# Fitting a minibinder to a strand and helix of a NUDIX protein

A tyrosine on a short helix marks this site on the target, a NUDIX domain-containing protein from Bacillaceae. A 67-residue minibinder gathers side chains from both of its helices around that tyrosine and lays a short strand along a neighbouring target strand. All structures and binding effects here are computed, and only experiments could confirm them.

Target sequence: MTHQTTVVWGQHPVRLKWQRSKLIGNKDTVTSVHGCCFHEGKILLVKVKKRGFNLPGGHIEGNETPEEALHREVFEEGSVKGKATYIGAIEVNHEENPYFDPNGKYPIIGYQLFYRLDIEECHTFQRKHETTTRIWMEPEEVPYVIDDHDIIHSIIEEAKMVKSVY

Starting binder: MLFDFLNNEIRMFTFSELFPAFMEYLAKVGIDPDTPSEDELQRLMRAFLEEYFEELDAEEAAEKARQ

Predicted structure:
Amino acid sequence: MTHQTTVVWGQHPVRLKWQRSKLIGNKDTVTSVHGCCFHEGKILLVKVKKRGFNLPGGHIEGNETPEEALHREVFEEGSVKGKATYIGAIEVNHEENPYFDPNGKYPIIGYQLFYRLDIEECHTFQRKHETTTRIWMEPEEVPYVIDDHDIIHSIIEEAKMVKSVY
Amino acid sequence: MLFDFLNNEIRMFTFSELFPAFMEYLAKVGIDPDTPSEDELQRLMRAFLEEYFEELDAEEAAEKARQ
């Protein structure tokens, strides 16, 4: 099982490295948060218009803490609330991208944080803006739905093991 | 309500509920479900999901435009 891989985002190489339990000291480098939201052993995915299914998540906004952003994003996209447990971070490294804009909005090395969320409330789905559906599935089914780097499937496996309410 | 339902009442909508529609998709495109490799099934499922949910999104948009 790999801890690091290289992907192509917008035709540019990006190096991804999974770091279990890694605490990020500089909050300015935390770009996004993502939730592995579980109910009765099934994980929640959401679909955004013109894109496929993915874990609920998004960018940190304003002066939010990462956990505050996680709760906001999972409610906005999946209409769920629950208890969050930090899993770790993907380090997103742009150093091998010759077109990286150092004056752009992203750090040359940034972090995507991943949480397990044990769902306690499931509200009526609020199809807001770009999020059009939500679906629950067995974790083993996720490879049929998400075509992404190997790291995401490893994170989901770790989320299953971090803490189980039942 | 703790759960939601895509096409009706609030409940949890699960991936397995799409399997009959996926089988119809495979039949429509002429693929025996026992023939593809795991990787091919993953690609076929993702193509099916893109078509299926794009159609549902378009139907919902048309319905809202009529209100």

The tyrosine is target Tyr144, and the neighbouring strand runs from Thr132 to Met137. Each round edits the current lead, meaning the best design so far, beginning with the starting binder.

## The binder's strand and the start of its first helix

Round 1 makes the edit Phe15Ala, and the predicted effect is strongly negative. Binder Phe15, at the start of the first helix, rests against target Ile135, Met137, Glu141, Tyr144 and Val145, while its backbone hydrogen-bonds to that of Trp136. With alanine, the binder cannot be placed reliably. A methyl group probably leaves too much of this mostly hydrophobic patch unfilled.

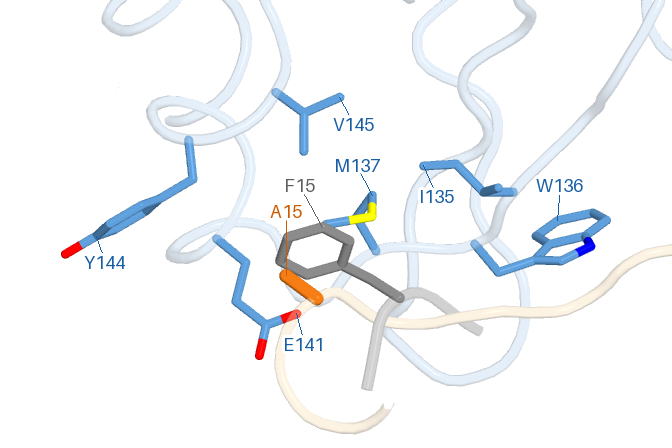
Phe15Ala is shown with the old side chain in gray, the new one in orange, and target residues including Ile135, Met137, Tyr144 and Val145 in blue. These views use one predicted model apiece and draw its polar contacts as dashes; the text follows the consensus of the predictions, so the two can differ.

In round 2, Met12Ser scores far above the starting design and becomes the current lead. On the binder's strand, methionine lay against target His39, Lys42 and Trp136; serine instead hydrogen-bonds to target Arg134. Binder Ile10 now reaches target Phe125, and binder Arg11 meets target Thr132 and Thr133, although binder Asp57 loses its salt bridge to target Arg127. The small polar side chain may let this segment settle more closely along the target strand.

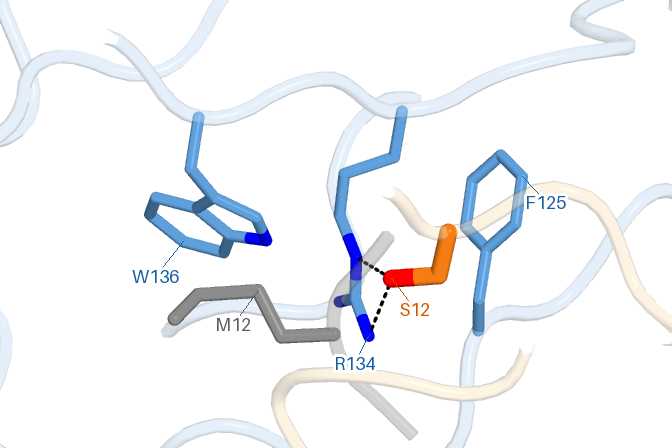
Met12Ser appears beside target Phe125, Arg134 and Trp136, with the old binder laid onto the new pose.

Round 3 pairs Phe13Ser with Gln42Trp and is far inferior by the score. Binder Ser13 keeps the backbone hydrogen bonds to target Arg134 and Trp136 but lacks the ring that covered Thr133. On the binder's second helix, Trp42 trades contact with target Pro143 for Glu141, while binder Phe15 loses touch with target Glu141 and Val145. Either the missing ring or crowding by tryptophan could be responsible.

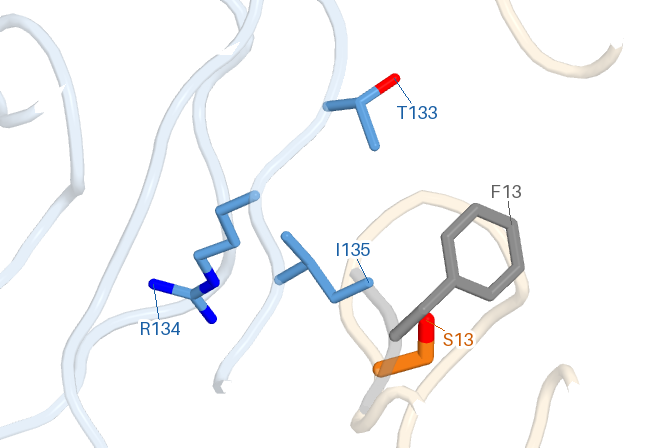
Phe13Ser is drawn with target Thr133, Arg134 and Ile135.

## The N-terminal loop and its helical partners

Leu2Val, Phe3Asp and Glu60Ile come together in round 4, which scores far below the current lead. The binder's loop gives up a backbone hydrogen bond from position 2 to target Cys122 and the contact of Phe3 with target His39. On the second helix, isoleucine cannot replace the salt bridge from binder Glu60 to target Arg127. These losses cannot be weighed separately.

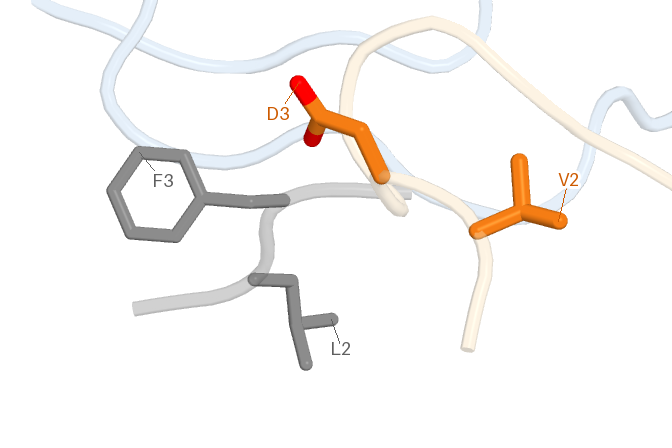
Leu2Val and Phe3Asp are shown with the old binder laid onto the new pose and no target residue near enough to draw.

Round 5 combines Arg11Tyr, Phe13Asp and Gln42Val, with a strongly negative predicted effect. In the current lead, binder Arg11 hydrogen-bonds to target Thr132 and Thr133, binder Phe13 covers that same Thr133, and binder Gln42 meets target Pro143 and Tyr144. The variant has no dependable binding pose, perhaps because strand and helix contacts are disturbed at once.

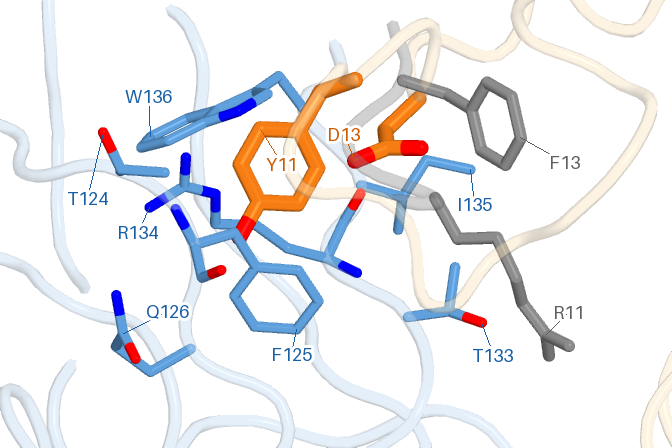
Arg11Tyr and Phe13Asp, laid onto the earlier design's pose, appear near target residues including Phe125, Thr133, Arg134 and Trp136.

With Ile10Gly and Arg11Gln, round 6 is inferior by the score. Binder Gln11 keeps the backbone pairing with target Arg134 and replaces a like-charge encounter with target Arg127 by a hydrogen bond, which looks helpful. Binder Gly10, however, only grazes target Phe125, where isoleucine made firm contact. Lost packing and a more flexible loop may outweigh the new bond.

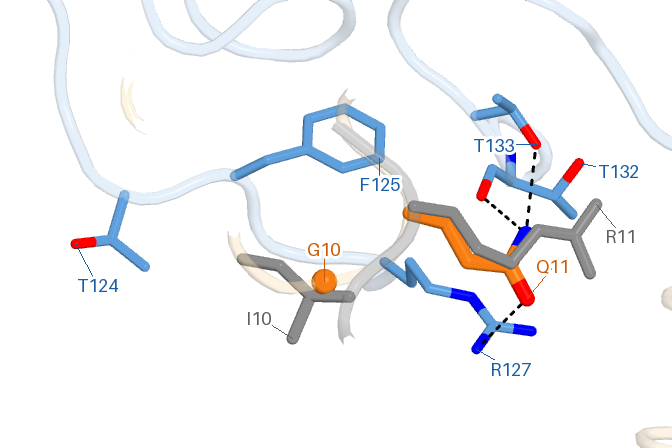
Arg11Gln and Ile10Gly are shown with target Thr124, Phe125, Arg127, Thr132 and Thr133.

Round 7 brings Phe5Ala, Phe15Met and Arg46Asn, and scores far below the current lead. Binder Ala5 leaves target His39, Cys122 and Trp136. Binder Met15 still reaches target Ile135, Met137 and Glu141, but misses Tyr144 and Val145. Binder Asn46 hydrogen-bonds to the backbone of target Tyr144, whereas arginine bonded to that of Pro143 and stretched across Tyr144, Val145 and Asp147. Thinner coverage of the target helix is a plausible cause.

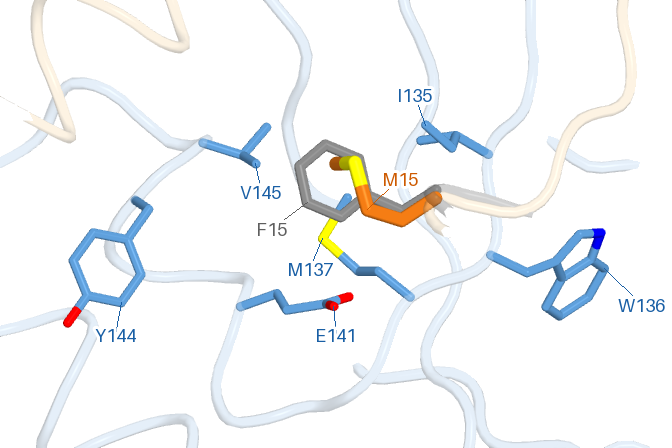
Phe15Met is drawn among target Ile135, Trp136, Met137, Glu141, Tyr144 and Val145.

For Leu2Asp, Phe5His and Glu38Thr in round 8, the predicted effect is about neutral, and the edits are not kept. Binder positions 2 and 5 lose their hold on the patch around target Cys122, while position 38 only brushes target Tyr144 either way. Those loop contacts seem dispensable, though a new salt bridge from binder Arg46 to target Asp147 might compensate.

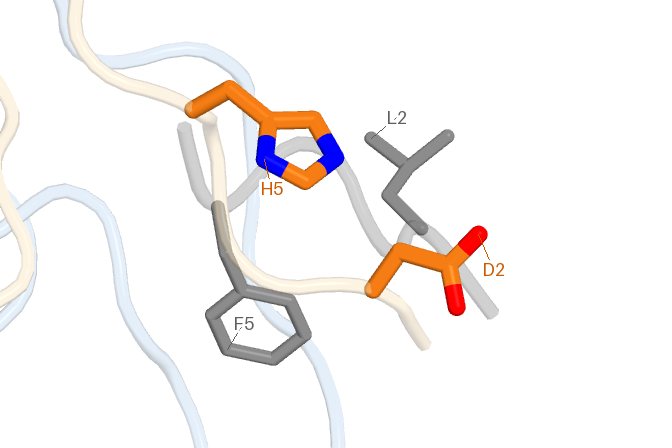
Phe5His and Leu2Asp appear with the old binder laid onto the new pose and no target residue within drawing distance.

## The margins of the interface

Round 9 tries Glu17Asp, Lys28Glu and Glu38Lys and scores about level with the current lead, which stays. Binder positions 17 and 28, on the first helix, make no lasting target contact before or after, and position 38 remains at the fringe of target Tyr144. Even charge reversals apparently matter little at such peripheral positions.

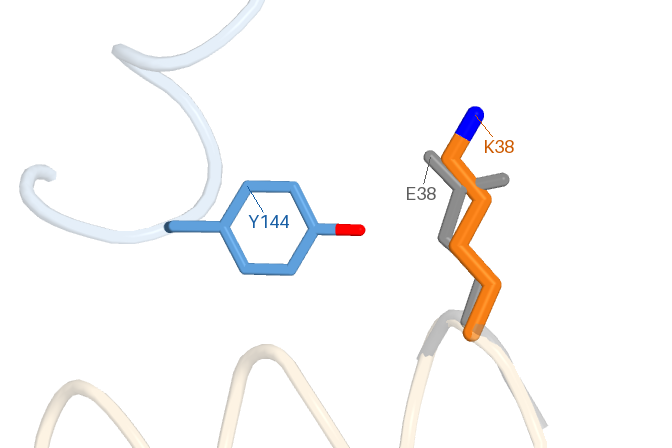
Glu38Lys is shown beside target Tyr144.

Phe13Tyr and Glu38Thr, in round 10, leave the score essentially unchanged and are not carried forward. Binder Tyr13 preserves both the ring contact with target Thr133 and the backbone pairing with Arg134 and Trp136, so the added hydroxyl seems easily accommodated. Binder Thr38 again hardly meets target Tyr144.

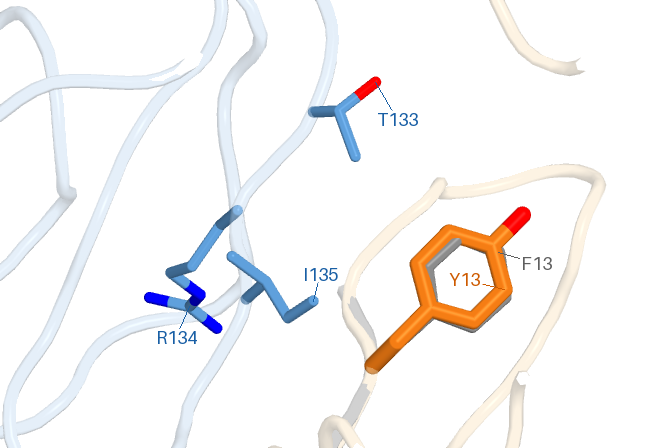
Phe13Tyr appears with target Thr133, Arg134 and Ile135.

Round 11 introduces Met1Leu, Leu2Asn and Phe5Ala; the predicted effect is roughly neutral, and the current lead stands. Binder position 1 has no stable contact in either form, and positions 2 and 5 again release the patch around target Cys122. Tolerance of Phe5Ala here suggests that the drop in round 7 comes from the edits at 15 or 46.

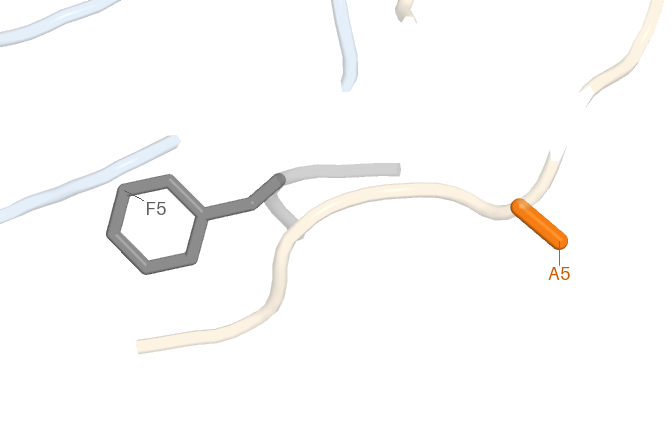
Phe5Ala is shown with the old binder laid onto the new pose and no target residue close enough to include.

## Around the target helix

In round 12, Arg11Asn with Phe15Thr is far inferior by the score. Binder Asn11 keeps its backbone bond to target Arg134 but moves from Thr132 and Thr133 toward Phe125 and Arg127. Binder Thr15 gains a hydrogen bond to target Glu141 yet, like methionine, misses Tyr144 and Val145. A polar bond may be poor compensation for a broad ring, although either edit could contribute.

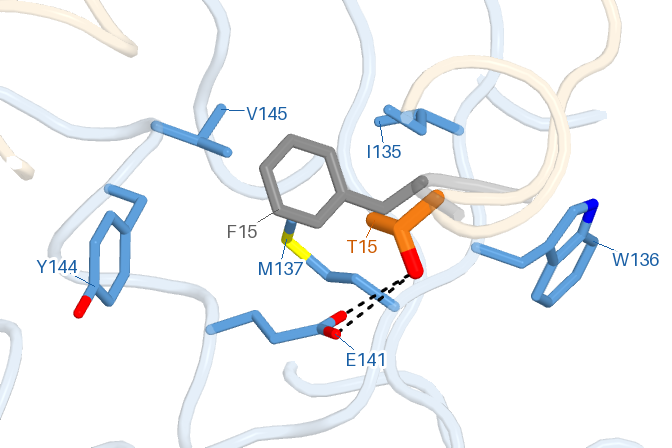
Phe15Thr is drawn with target Ile135, Trp136, Met137, Glu141, Tyr144 and Val145.

Round 13 makes Phe5Tyr, Arg46Phe and Glu60Thr, and the predicted effect is strongly negative. Binder Phe46 lies along target Tyr144 through Asp147, but its ring cannot donate arginine's hydrogen bond to the Pro143 backbone. Binder Thr60 loses the salt bridge to target Arg127, and binder Tyr5 only skims the target. Since position 5 tolerates other changes, the lost polar contacts are the likelier cause.

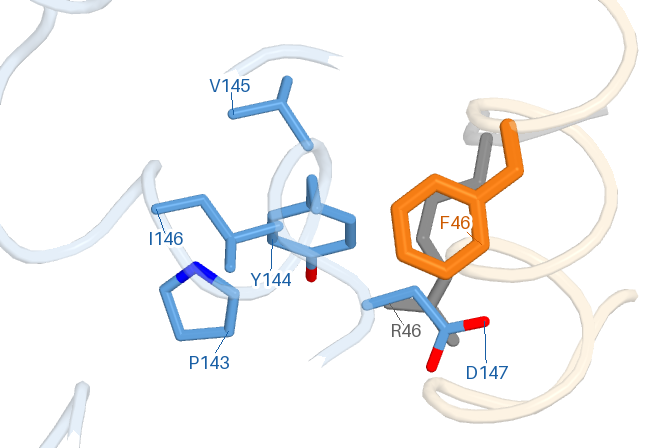
Arg46Phe is shown against target Pro143, Tyr144, Val145, Ile146 and Asp147.

Round 14 joins Phe13Tyr to Met45His and is superior by the score, so both enter the current lead. Binder His45 touches target Tyr144 as methionine did and adds a hydrogen bond to its backbone. Binder Tyr13 retains phenylalanine's contacts, and binder Arg46 now also reaches target Ile146. The neutral result in round 10 points toward histidine as the useful edit, but it is never tested alone.

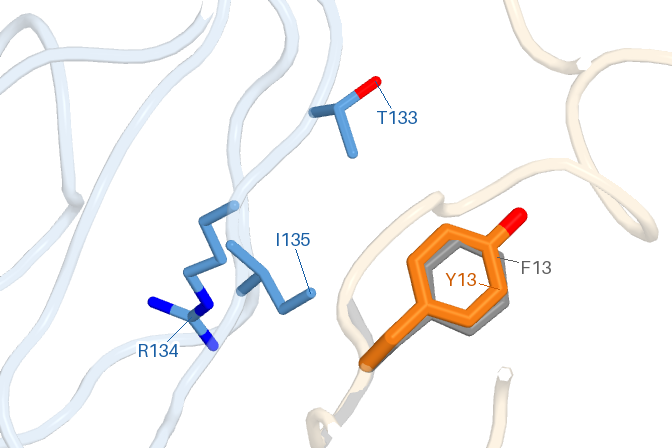
Phe13Tyr is drawn alongside target Thr133, Arg134 and Ile135.

Pro20Ala, Glu38Ile and Glu63Arg make up round 15; the predicted effect is positive, and all three are carried forward. Their own contacts do not explain this: binder positions 20 and 63 have no steady target partner, and 38 still just grazes target Tyr144. Elsewhere, binder Phe15 regains contact with target Ile135, lost in round 14, and binder Phe19 meets target Tyr144. Removing a proline may let the first helix sit better.

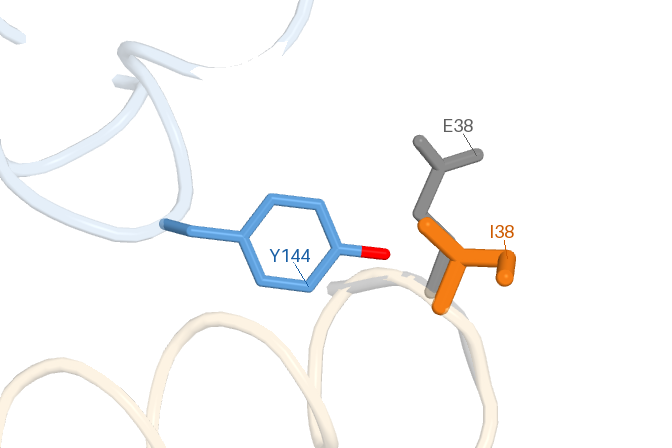
Glu38Ile appears next to target Tyr144.

## The loop beside target Arg127

Round 16 makes Glu9Lys, which scores below the current lead and is dropped. Either residue hydrogen-bonds through its backbone to target Arg127. Swapping a negative charge for a positive one near that arginine is plausibly unfavourable, and binder Phe15 also loses its contact with target Ile135.

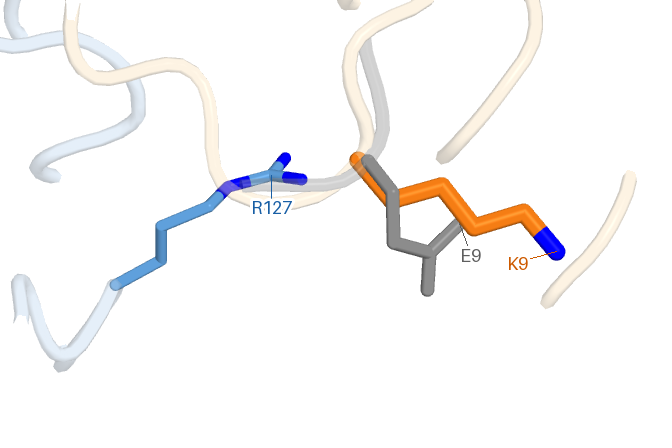
Glu9Lys is shown with target Arg127.

## The whole interface

The best design is the one from round 15, which scores far above the start and carries Met12Ser, Phe13Tyr, Pro20Ala, Glu38Ile, Met45His and Glu63Arg.

Final binder: MLFDFLNNEIRSYTFSELFAAFMEYLAKVGIDPDTPSIDELQRLHRAFLEEYFEELDAEEAARKARQ

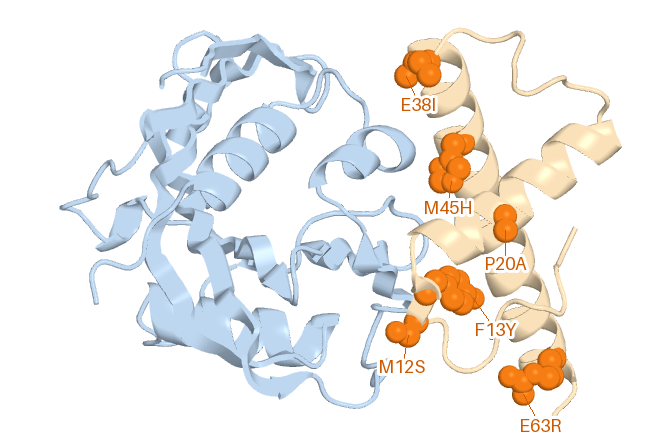
The final complex has the target in pale blue and the binder in pale orange, with side chains that differ from the start as orange spheres.

The predictions favor a binder whose backbone pairs with target Arg134 and Trp136. Along that segment they prefer a small polar serine over methionine at binder position 12, and accept either phenylalanine or tyrosine at 13. Position 15 calls for phenylalanine, bridging the target strand and the helix at Tyr144 and Val145; every variant replacing it scores far lower. Single edits make positions 12 and 15 the firmest lessons.

Evidence from combined edits favors histidine at binder position 45 and arginine at 46, which both pack against the target helix and hydrogen-bond to its backbone. It also supports keeping binder Ile10, Arg11 and Gln42, with an acidic residue at 60 facing target Arg127.

Binder positions 1, 2, 5, 17, 28 and 38 appear tolerant. For predicted binding, the things to avoid are shrinking the ring at 15, placing lysine at 9 and, less certainly, removing the ring at 13 or the charged side chains at 46 and 60.